# Reading an antibody interface on a YunG family protein, edit by edit

The surface covered here is a patchwork. Proline-rich strand and loop residues (P53, L54, P55) lie near a loop running from E77 to L85, with oily spots at P79, A81, V83 and L85. To one side, a helix contributes P5, D6 and E9, and close by are the basic residues R68 and R74. The target is a YunG family protein from an unclassified *Bradyrhizobium*, and the binder is an antibody Fv.

Structures and binding effects alike were computed with a model; nothing was measured.

Target sequence: MSFDPDDVERTLQKVWSPSTARQWTERNPAAGQCNVTSLLIHELFGGELLKTPLPAGDHFYNRIDGKRYDFTARQFEQPIAYVDLPASRTEAELGATSDQLAELRDAFRRGHPAS

Starting binder, heavy chain then light chain: VH: EVQLLQSGAELVRPGALVKLSCKASGFTYNDYLIHWVKQRPEQGLEWFGWILISYGRTIYDPKFQGKASITADTSSNTAYLQLSSLTSEDTAVYYCAGIPVFVGWLGYWGQGTSVTVSS VL: DVLMTQTPLSLPVSLGDQASISCRSSQSTESSITRTFLEWYLQKPGQSPKLLIYKDSDRASGVPDRFSGSGSGTDFTLKISRVEAEDLGVYYCFQNWDSIYTFGGGTKLEIK

The predicted pose of the binder on its target:
């Protein structure tokens, strides 16, 4: 599967739900989605998992082909200062259940044009 | 109230080493990004690095690698700037500026530390 | 390396004039997914810099509404609708590029 970040973002916005993270709302569909989203993107496209610590907990995102991608950045009302600490799958999995990740994976495959 | 308090002025000779401090107080968060900014006499502002205090992670402008060493002591919420092999080009005011990581802009500035390199 | 070019370098004004300061970056900041924001700072003589504008256009706390920021991509503008004596000093744009930060060269706002 080739990596097209604009197609990925459009697909994610359609498929995020309360089943992929309980914080989901219509006004903020990316809310709470950073763990499951970063894990899925890493699973599909490889690269690195990254994190930036925030008061509410670590914020997870991806580096692919040397470039940072934070597909859940829209959840924030104000910018964050990314520090790009290395992150592990184990760390990211602490904030995501296997059911949430499986739901996002399945919905992404149904919604993504190249599947 | 958030404050960044910098150490006092330094008068030093060429080739010497100096270590400046920036103590943060009044922050409600454990994770701070402290930036260091140089301003030569009658010149503009020049960013050269930051540190994430809680993790000790640093990023430098490549032009300052080898010249500047940024460190921190998390127990005292203090960032340090060490300048080595001083020359007249290092004569400047050095500012620290910072804010908790999640807001992303330089809302708080220290008063600056003047370093004068004179033979 | 990213360059931030400010124009003009010096901007003489009369009090009450409108002022306009430009900042151009050598690389575009825009992406639907990668977000980089421009900031504006004012340094009055003998003082530390002070934040005026963040997120390209949002005024910091206590900044009067005669200050406005605009622009996107490579081109950004700070406008002052009616210059007051307290506005004199040097204005800097400031931006982040993959965790490396760069100031513009500065624009000195001064009385004619």
């Amino acid at each position: 599967m080739s990596f097209d970040p604009d197609d990925v973002e459009r697909t994610l916005q359609k498929v995020w739900s309360p089943s992929t993270a309980r914080q989901w709302t219509e006004r903020n569909p990316a809310a709470g989605q950073c763990n499951v989203t970063s894990l899925l993107i890493h699973e599909l496209f490889g690269g690195e998992l990254l994190k930036t610590p925030l008061p509410a907990g670590d914020h997870f995102y991806n580096r692919i082909d040397g470039k940072r991608y934070d597909f859940t950045a829209r959840q924030f009302e104000q910018p964050i200062a990314y520090v790009d600490l290395p992150a592990s799958r184990t760390e990211a999995e602490l904030g995501a259940t296997s059911d949430q990740l499986a739901e996002l994976r399945d919905a992404f495959r149904r919604g993504h044009p190249a599947s | 109230e958030v404050q960044l308090l910098q150490s006092g002025a330094e008068l030093v000779r060429p080739g010497a080493l100096v270590k400046l401090s920036c103590k943060a107080s009044g922050f409600t968060y454990n994770d701070y990004l402290i930036h260091w900014v140089k301003q030569r006499p009658e010149q503009g502002l020049e960013w050269f690095g930051w540190i994430l205090i809680s993790y000790g992670r640093t990023i430098y402008d490549p032009k300052f690698q080898g010249k500047a060493s940024i460190t921190a002591d998390t127990s005292s919420n203090t960032a340090y700037l060490q300048l080595s092999s001083l020359t007249s080009e290092d004569t400047a005011v050095y500012y620290c500026a910072g804010i908790p990581v999640f807001v992303g802009w330089l809302g708080y500035w220290g008063q600056g530390t003047s370093v004068t390199v004179s033979s | 390396d990213v360059l931030m070019t400010q124009t003009p370098l010096s901007l003489p004004v009369s009090l009450g004039d409108q002022a306009s300061i430009s900042c151009r970056s050598s690389q575009s900041t825009e992406s639907s997914i990668t977000r980089t924001f421009l900031e504006w700072y004012l340094q009055k003589p003998g003082q530390s810099p002070k934040l005026l504008i963040y997120k390209d256009s949002d005024r910091a706390s206590g900044v009067p509404d005669r200050f406005s920021g605009s622009g996107s991509g490579t081109d950004f503008t700070l406008k002052i609708s009616r210059v007051e004596a307290e506005d004199l000093g040097v204005y800097y744009c400031f931006q982040n590029w993959d965790s490396i930060y760069t100031f513009g060269g500065g624009t000195k706002l001064e009385i004619k």

Residues are numbered sequentially along each chain, not by an antibody scheme. In the starting model, the heavy chain covered the prolines and the V83–L85 stretch, while the light chain reached the helix, R68 and E77–P79. Each trial was compared with the incumbent, the best design so far.

## Trial 1: heavy-chain Y29L/light-chain K55Q

Heavy-chain Y29, in CDR-H1, rested against target P55. Light-chain K55, in CDR-L2, hydrogen-bonded to the backbone of E77 and lay against P79. The edits replaced an aromatic residue with an aliphatic one and a charged residue with a neutral one.

The pair was predicted to be strongly deleterious, and the incumbent stayed. The variant could not be placed reliably on the target, so its new contacts cannot be read. Losing the lysine's charge and the tyrosine's ring may both have mattered.

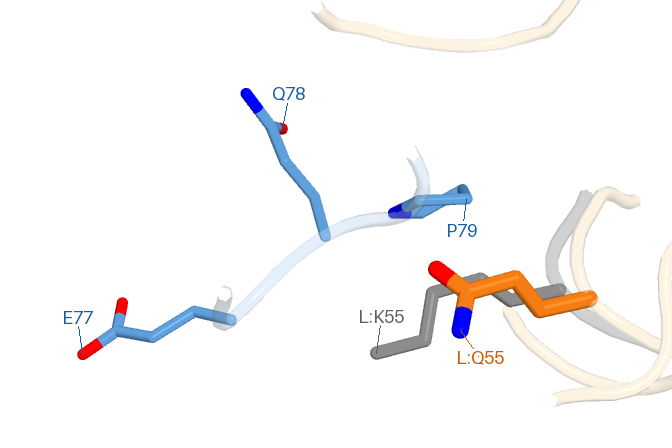
Light-chain K55Q near target E77, Q78 and P79, with the old side chain in gray, the new one in orange and the target's residues in blue. In every panel, a dashed line is a polar contact in that particular model; some don't hold up in repeat predictions, and the text doesn't count them.

## Trial 2: heavy-chain Y29V/V101A

Y29 again gave up its ring, this time for valine. V101, in CDR-H3, paired backbone to backbone with target A81 and also touched it with its side chain; alanine shortened that side chain.

The combination was expected to reduce affinity, so the incumbent was kept. V29 made no lasting contact, and A101 only grazed T52 and A81. New contacts to L54, R74 and Y69 arose elsewhere without compensating. A likely reason is lost nonpolar contact, since both new side chains were smaller.

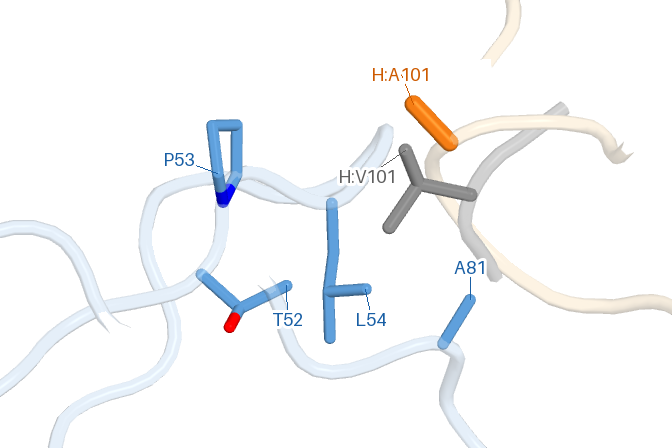
Heavy-chain V101A near target T52, P53, L54 and A81.

## Trial 3: heavy-chain L52G/Y55L

Both positions are in CDR-H2. L52 sat against target V83, and Y55 against P53 and L85. Glycine removed the first side chain entirely; leucine kept the second oily but not aromatic.

This pair was predicted to be strongly deleterious, leaving the incumbent in place. No dependable placement emerged, so individual contacts cannot be compared. The missing side chain at 52 would be expected to leave V83 less covered.

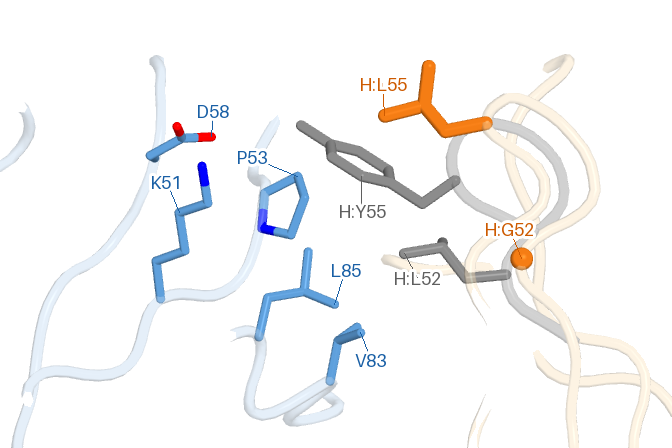
Heavy-chain L52G/Y55L near target K51, P53, D58, V83 and L85.

## Trial 4: heavy-chain R57K/F102P

R57, in CDR-H2, hydrogen-bonded to the backbone of target V83 and lay along L85. F102, in CDR-H3, touched P55. Lysine preserved the positive charge at 57, whereas proline replaced a large ring at 102.

Together the edits were predicted to be beneficial, and the variant became the incumbent. K57 hydrogen-bonded to the backbones of both V83 and D84 and kept its contact with L85. P102 took over the backbone pairing with A81 that V101 had held. The extra hydrogen bonding by K57 may have helped, but the two edits were not separated.

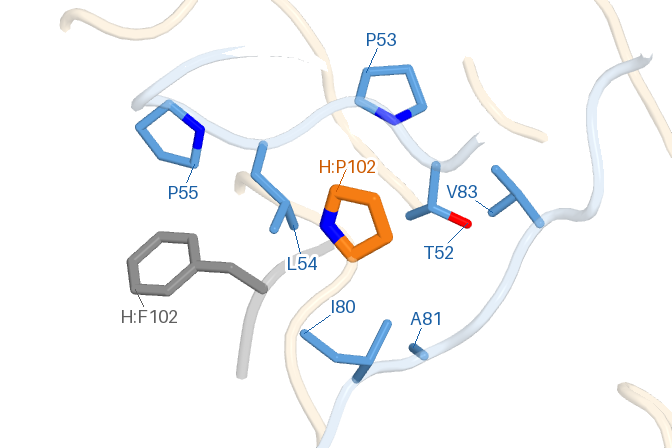
Heavy-chain F102P near target T52, P53, L54, P55, I80, A81 and V83.

## Trial 5: heavy-chain V103I/light-chain R35E

V103, in CDR-H3, touched target Q78, and isoleucine made it slightly larger. Light-chain R35, in CDR-L1, had no lasting contact; glutamate reversed its charge.

The result was predicted to be neutral, so the edits were not carried forward. I103 reached L54, F76, Q78 and I80, while E35 still touched nothing steadily. The contacts do not explain why the wider reach of I103 brought no predicted gain.

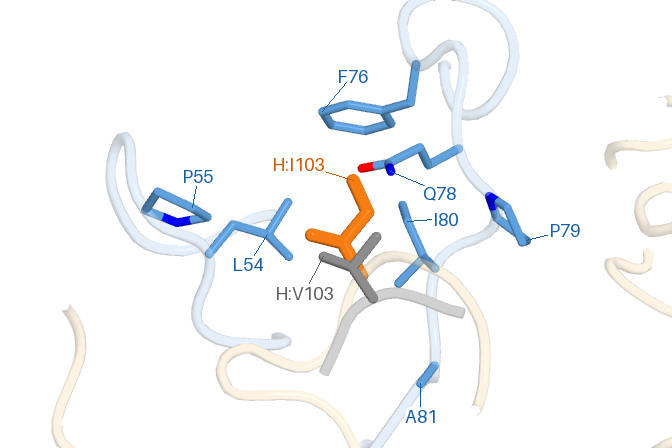
Heavy-chain V103I near target L54, P55, F76, Q78, P79, I80 and A81.

## Trial 6: heavy-chain P102F/V103H/G104H

Three neighbors in CDR-H3 changed at once. P102 held the backbone pairing with target A81, V103 touched Q78, and G104 came only loosely near P79, I80 and A81. The edits restored phenylalanine at 102 and introduced two histidines.

Affinity was expected to fall, and the incumbent remained. F102 returned to P55, H103 hydrogen-bonded to Q78, and H104 rested on P79 and A81. Backbone pairing with A81 persisted through V101 and H103. With so many contacts present, the model offers no clear reason for the loss.

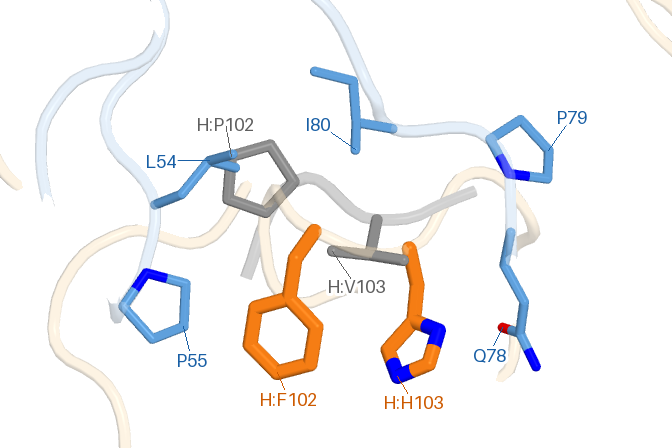
Heavy-chain P102F/V103H near target L54, P55, Q78, P79 and I80.

## Trial 7: heavy-chain V101P/light-chain K55E

In the incumbent, V101 had only a loose approach to target P55. Light-chain K55 still hydrogen-bonded to the backbone of E77 and lay against P79. Proline went in at the first position, and a negative charge replaced a positive one at the second.

The pair was predicted to be deleterious and was dropped. P101 settled against P55, but E55 kept only P79. Light-chain S99 also lost its hydrogen bond to R68. An acidic side chain near E77 is plausibly unfavorable, as like charges repel.

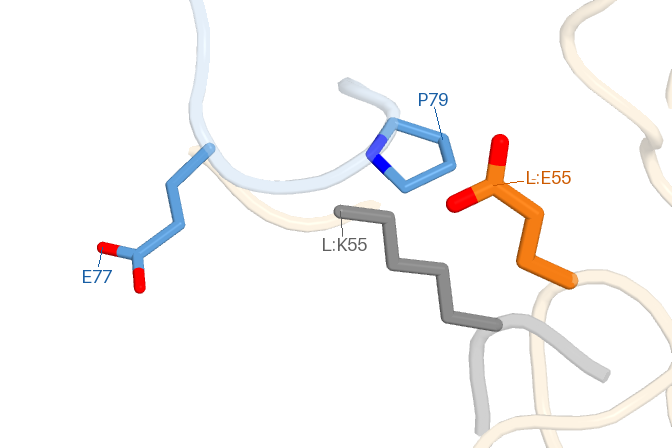
Light-chain K55E near target E77 and P79.

## Trial 8: light-chain S32A/F37I

Both residues belong to CDR-L1. S32 stood loosely near target D6 and E9, and F37 lay against P79. Alanine removed a hydroxyl; isoleucine replaced a ring with a branched aliphatic chain.

The outcome was predicted to be deleterious, and the incumbent held. I37 still met P79, and A32 had only a loose approach to E9 and R74. One plausible reason is that an aromatic ring suits P79 better than an aliphatic chain, though S32A may have contributed.

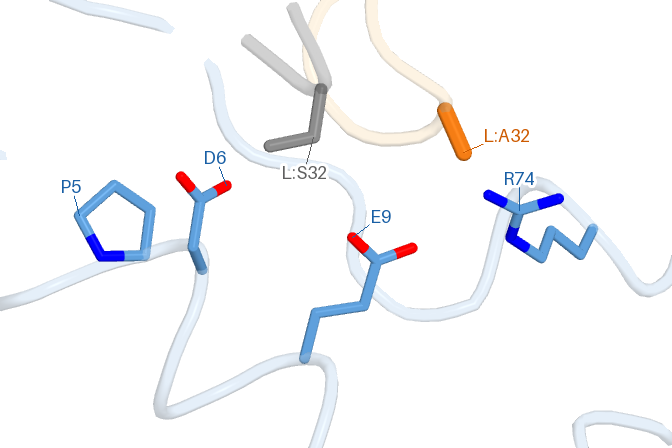
Light-chain S32A near target P5, D6, E9 and R74.

## Trial 9: heavy-chain D31S/L52D

D31, in CDR-H1, was loosely near target P53. L52 touched P53 and V83. Serine removed a charge at 31, while aspartate put one at 52.

A strongly deleterious effect was predicted, so neither edit was retained. The model gave no trustworthy placement. The likeliest difficulty is the charge at 52, which would face a nonpolar patch.

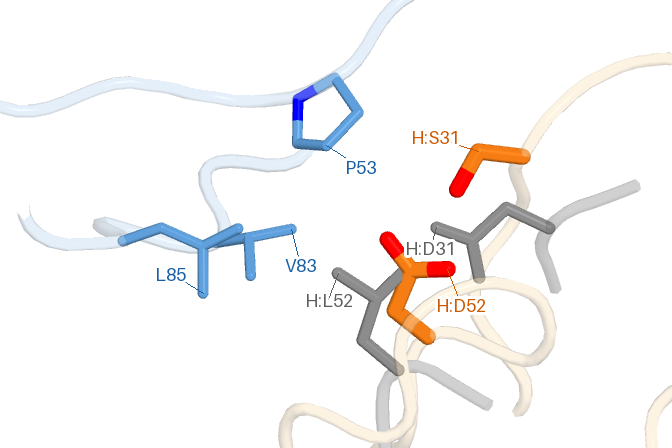
Heavy-chain L52D/D31S near target P53, V83 and L85.

## Trial 10: heavy-chain W50F/V101L/P102S

W50, in CDR-H2, rested against target V83. V101 was loosely near P55, and P102 paired through its backbone with A81. The edits put a smaller ring at 50, a longer aliphatic chain at 101 and a small polar residue at 102.

Affinity was expected to drop sharply, and the incumbent stayed. F50 still met V83, L101 touched P53, and S102 touched P55. However, the A81 pairing disappeared, as did K57's hydrogen bonds to the backbones of V83 and D84. Those polar losses are a likely reason, but no single edit can be blamed.

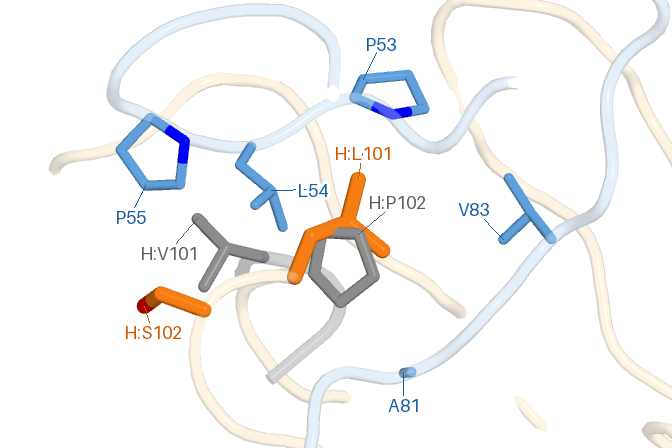
Heavy-chain P102S/V101L near target P53, L54, P55, A81 and V83.

## Trial 11: heavy-chain D31N/G104V/light-chain D56V

D31 was loosely near target P53, and G104 loosely near P79, I80 and A81. Light-chain D56, in CDR-L2, had no steady contact. Asparagine removed the charge at 31, and valine added an oily side chain at 104 and another at 56.

The trio was predicted to be beneficial and became the incumbent. N31 settled against P53. V104 covered P79 and A81 and paired backbone to backbone with P79, while Y29 gained a hydrogen bond to the backbone of P53. V56 still touched nothing. Added nonpolar contact at 104 is a reasonable explanation, though not an isolated one.

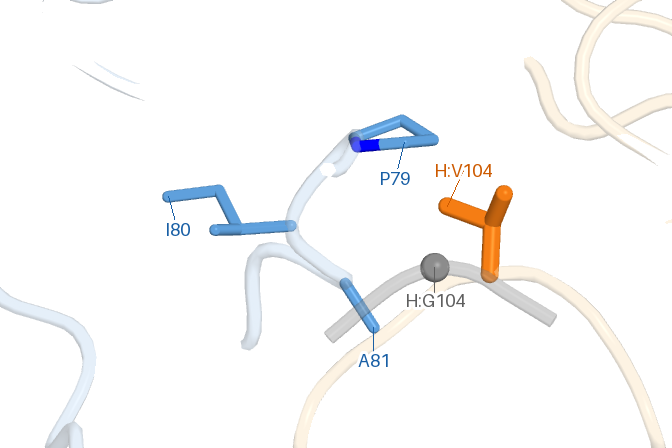
Heavy-chain G104V near target P79, I80 and A81.

## Trial 12: heavy-chain Y29K/N31L/light-chain S99A

By now Y29 hydrogen-bonded to the backbones of target P53 and L54 and lay against L54 and P55. N31 touched P53. Light-chain S99, in CDR-L3, hydrogen-bonded to R68 and to the backbone of Y82. Lysine, leucine and alanine replaced them.

The combination was predicted to be strongly deleterious, and the incumbent was retained. None of the three new residues made a lasting contact. The salt bridge between light-chain D98 and R68 vanished too, along with V104's contacts to P79. Alanine cannot replace the hydrogen bonds of the serine hydroxyl, which probably accounts for part of the loss.

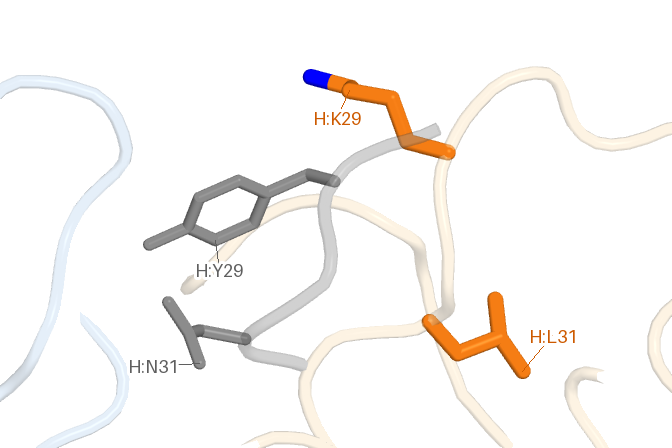
Heavy-chain Y29K/N31L, with no target residue close enough to be drawn.

## Trial 13: heavy-chain Y55R/P102R/light-chain S32A

Y55 covered target P53 and L85. P102 touched L54 and P55 and paired with A81 through its backbone. Light-chain S32 now hydrogen-bonded to D6 and E9. Two arginines and an alanine were introduced.

The result was expected to reduce affinity greatly, so the incumbent did not change. R55 kept L85 but came close to K51, another positive charge. R102 retained only P55, and A32 lost the hydrogen bonds to the helix. Repulsion between R55 and K51 is a plausible contributor.

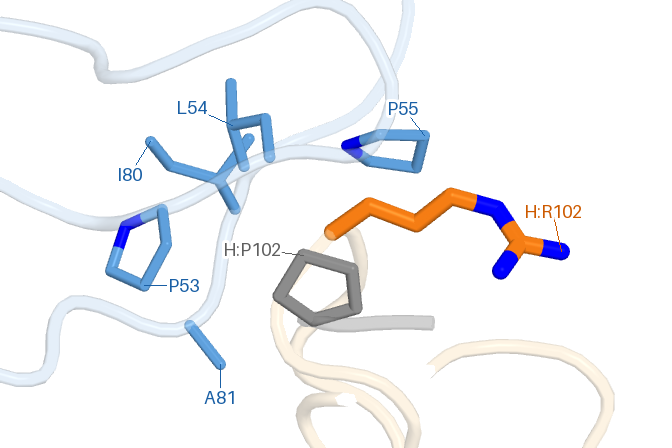
Heavy-chain P102R near target P53, L54, P55, I80 and A81.

## Trial 14: heavy-chain N31E/light-chain F37V/K55Y

N31 rested on target P53, and light-chain F37 on P79. Light-chain K55 hydrogen-bonded to the backbone of E77 and touched P79. The edits brought a negative charge, a small aliphatic chain and an aromatic ring.

This set was predicted to be deleterious and was not kept. E31 hardly met P53, while V37 still touched P79. Y55 found Q78 and P79 and hydrogen-bonded to the backbone of P79 instead of E77. P102 and V104 lost contacts as well. The smaller, nonaromatic V37 may have covered P79 less well.

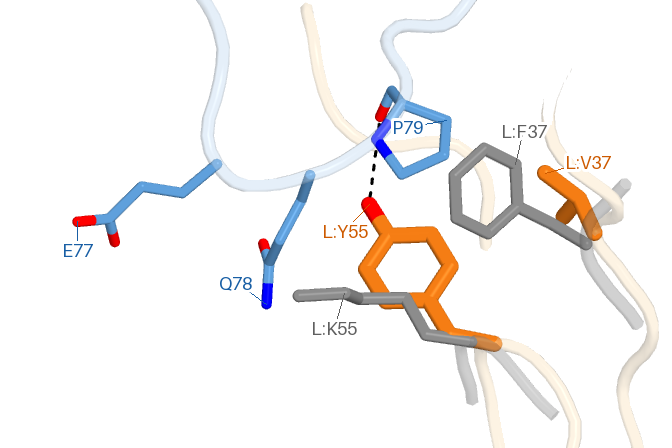
Light-chain K55Y/F37V near target E77, Q78 and P79.

## Trial 15: light-chain F37Y/W97H

F37 lay against target P79, and tyrosine kept its ring while adding a hydroxyl. W97, in CDR-L3, had no steady contact; histidine made it smaller and more polar.

The pair was predicted to be beneficial and became the incumbent. Y37 stayed on P79, H97 still touched nothing steadily, and nearby I33 gained P5. Tyrosine's mix of ring and polar group may suit this site, but the contacts explain little of the gain.

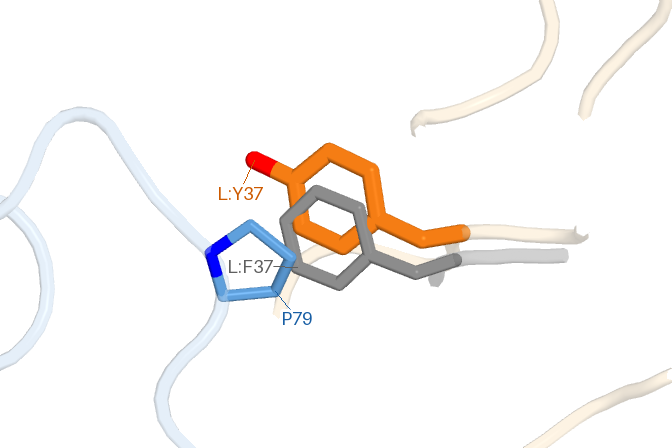
Light-chain F37Y near target P79.

## Trial 16: light-chain I33T/R35Y/S99T

I33, in CDR-L1, touched target P5, E9 and F71. R35 stood near R74, a like charge, and S99 hydrogen-bonded to R68 and the backbone of Y82. Threonine replaced the first and third, tyrosine the second.

The trio was predicted to be strongly deleterious, and the incumbent remained. Y35 hydrogen-bonded to the backbone of F76 and touched P79, but T33 made only loose contacts and T99 none that lasted. Losing the oily side chain at 33 and the hydrogen bonds at 99 probably outweighed what Y35 gained.

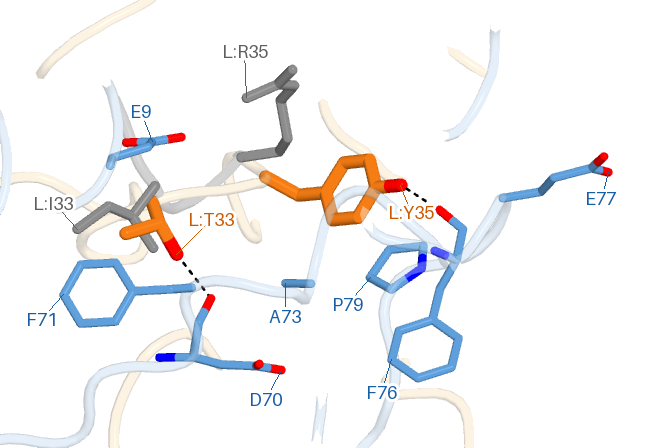
Light-chain I33T/R35Y near target E9, D70, F71, A73, F76, E77 and P79.

## The final design

The best design was the incumbent from trial 15. It carried heavy-chain D31N/R57K/F102P/G104V and light-chain F37Y/D56V/W97H, and was predicted to bind far better than the start.

Final binder, heavy chain then light chain: VH: EVQLLQSGAELVRPGALVKLSCKASGFTYNNYLIHWVKQRPEQGLEWFGWILISYGKTIYDPKFQGKASITADTSSNTAYLQLSSLTSEDTAVYYCAGIPVPVVWLGYWGQGTSVTVSS VL: DVLMTQTPLSLPVSLGDQASISCRSSQSTESSITRTYLEWYLQKPGQSPKLLIYKVSDRASGVPDRFSGSGSGTDFTLKISRVEAEDLGVYYCFQNHDSIYTFGGGTKLEIK

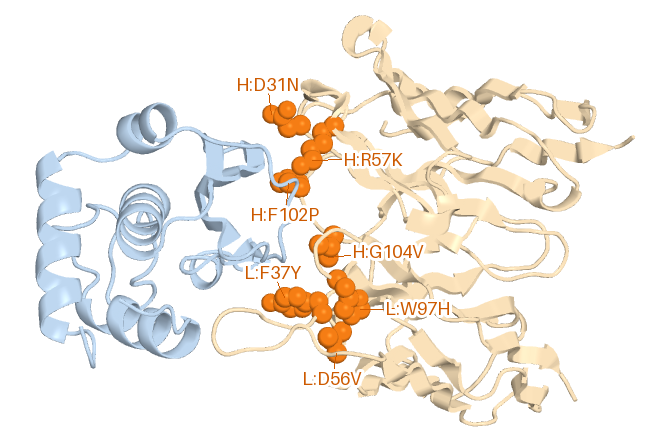
The whole final complex, with the target in pale blue, the binder in pale orange and the side chains that differ from the start as orange spheres.

## What this target wants from a binder

The predictions favored a heavy chain that meets the proline strand with tyrosines at 29 and 55 and asparagine at 31. Every replacement of either tyrosine fared worse, though always alongside other edits. Around V83 and L85, they favored W50 and an oily L52, plus K57 to hydrogen-bond to the loop's backbone. L33 also touched V83 but was never varied. In CDR-H3, proline at 102 and valine at 104 accompanied the gains, joining backbone pairing to nonpolar contact with the P79–A81 stretch.

On the light chain, they favored oily I33 beside P5 and F71, an aromatic residue at 37 against P79, and K55 reaching the backbone of E77. Glutamine, glutamate and tyrosine at 55 all appeared in losing combinations. S99 was best left as serine, since both alanine and threonine lost its hydrogen bonds, while D98 offered a charge partner for R68. S32 also seemed worth keeping, less certainly.

What the predictions advise against is a charge at heavy-chain 52, a positive charge at heavy-chain 55 near K51, and an acidic residue at light-chain 55 near E77. Because edits were always tried together, these remain well-supported suspicions, not isolated effects.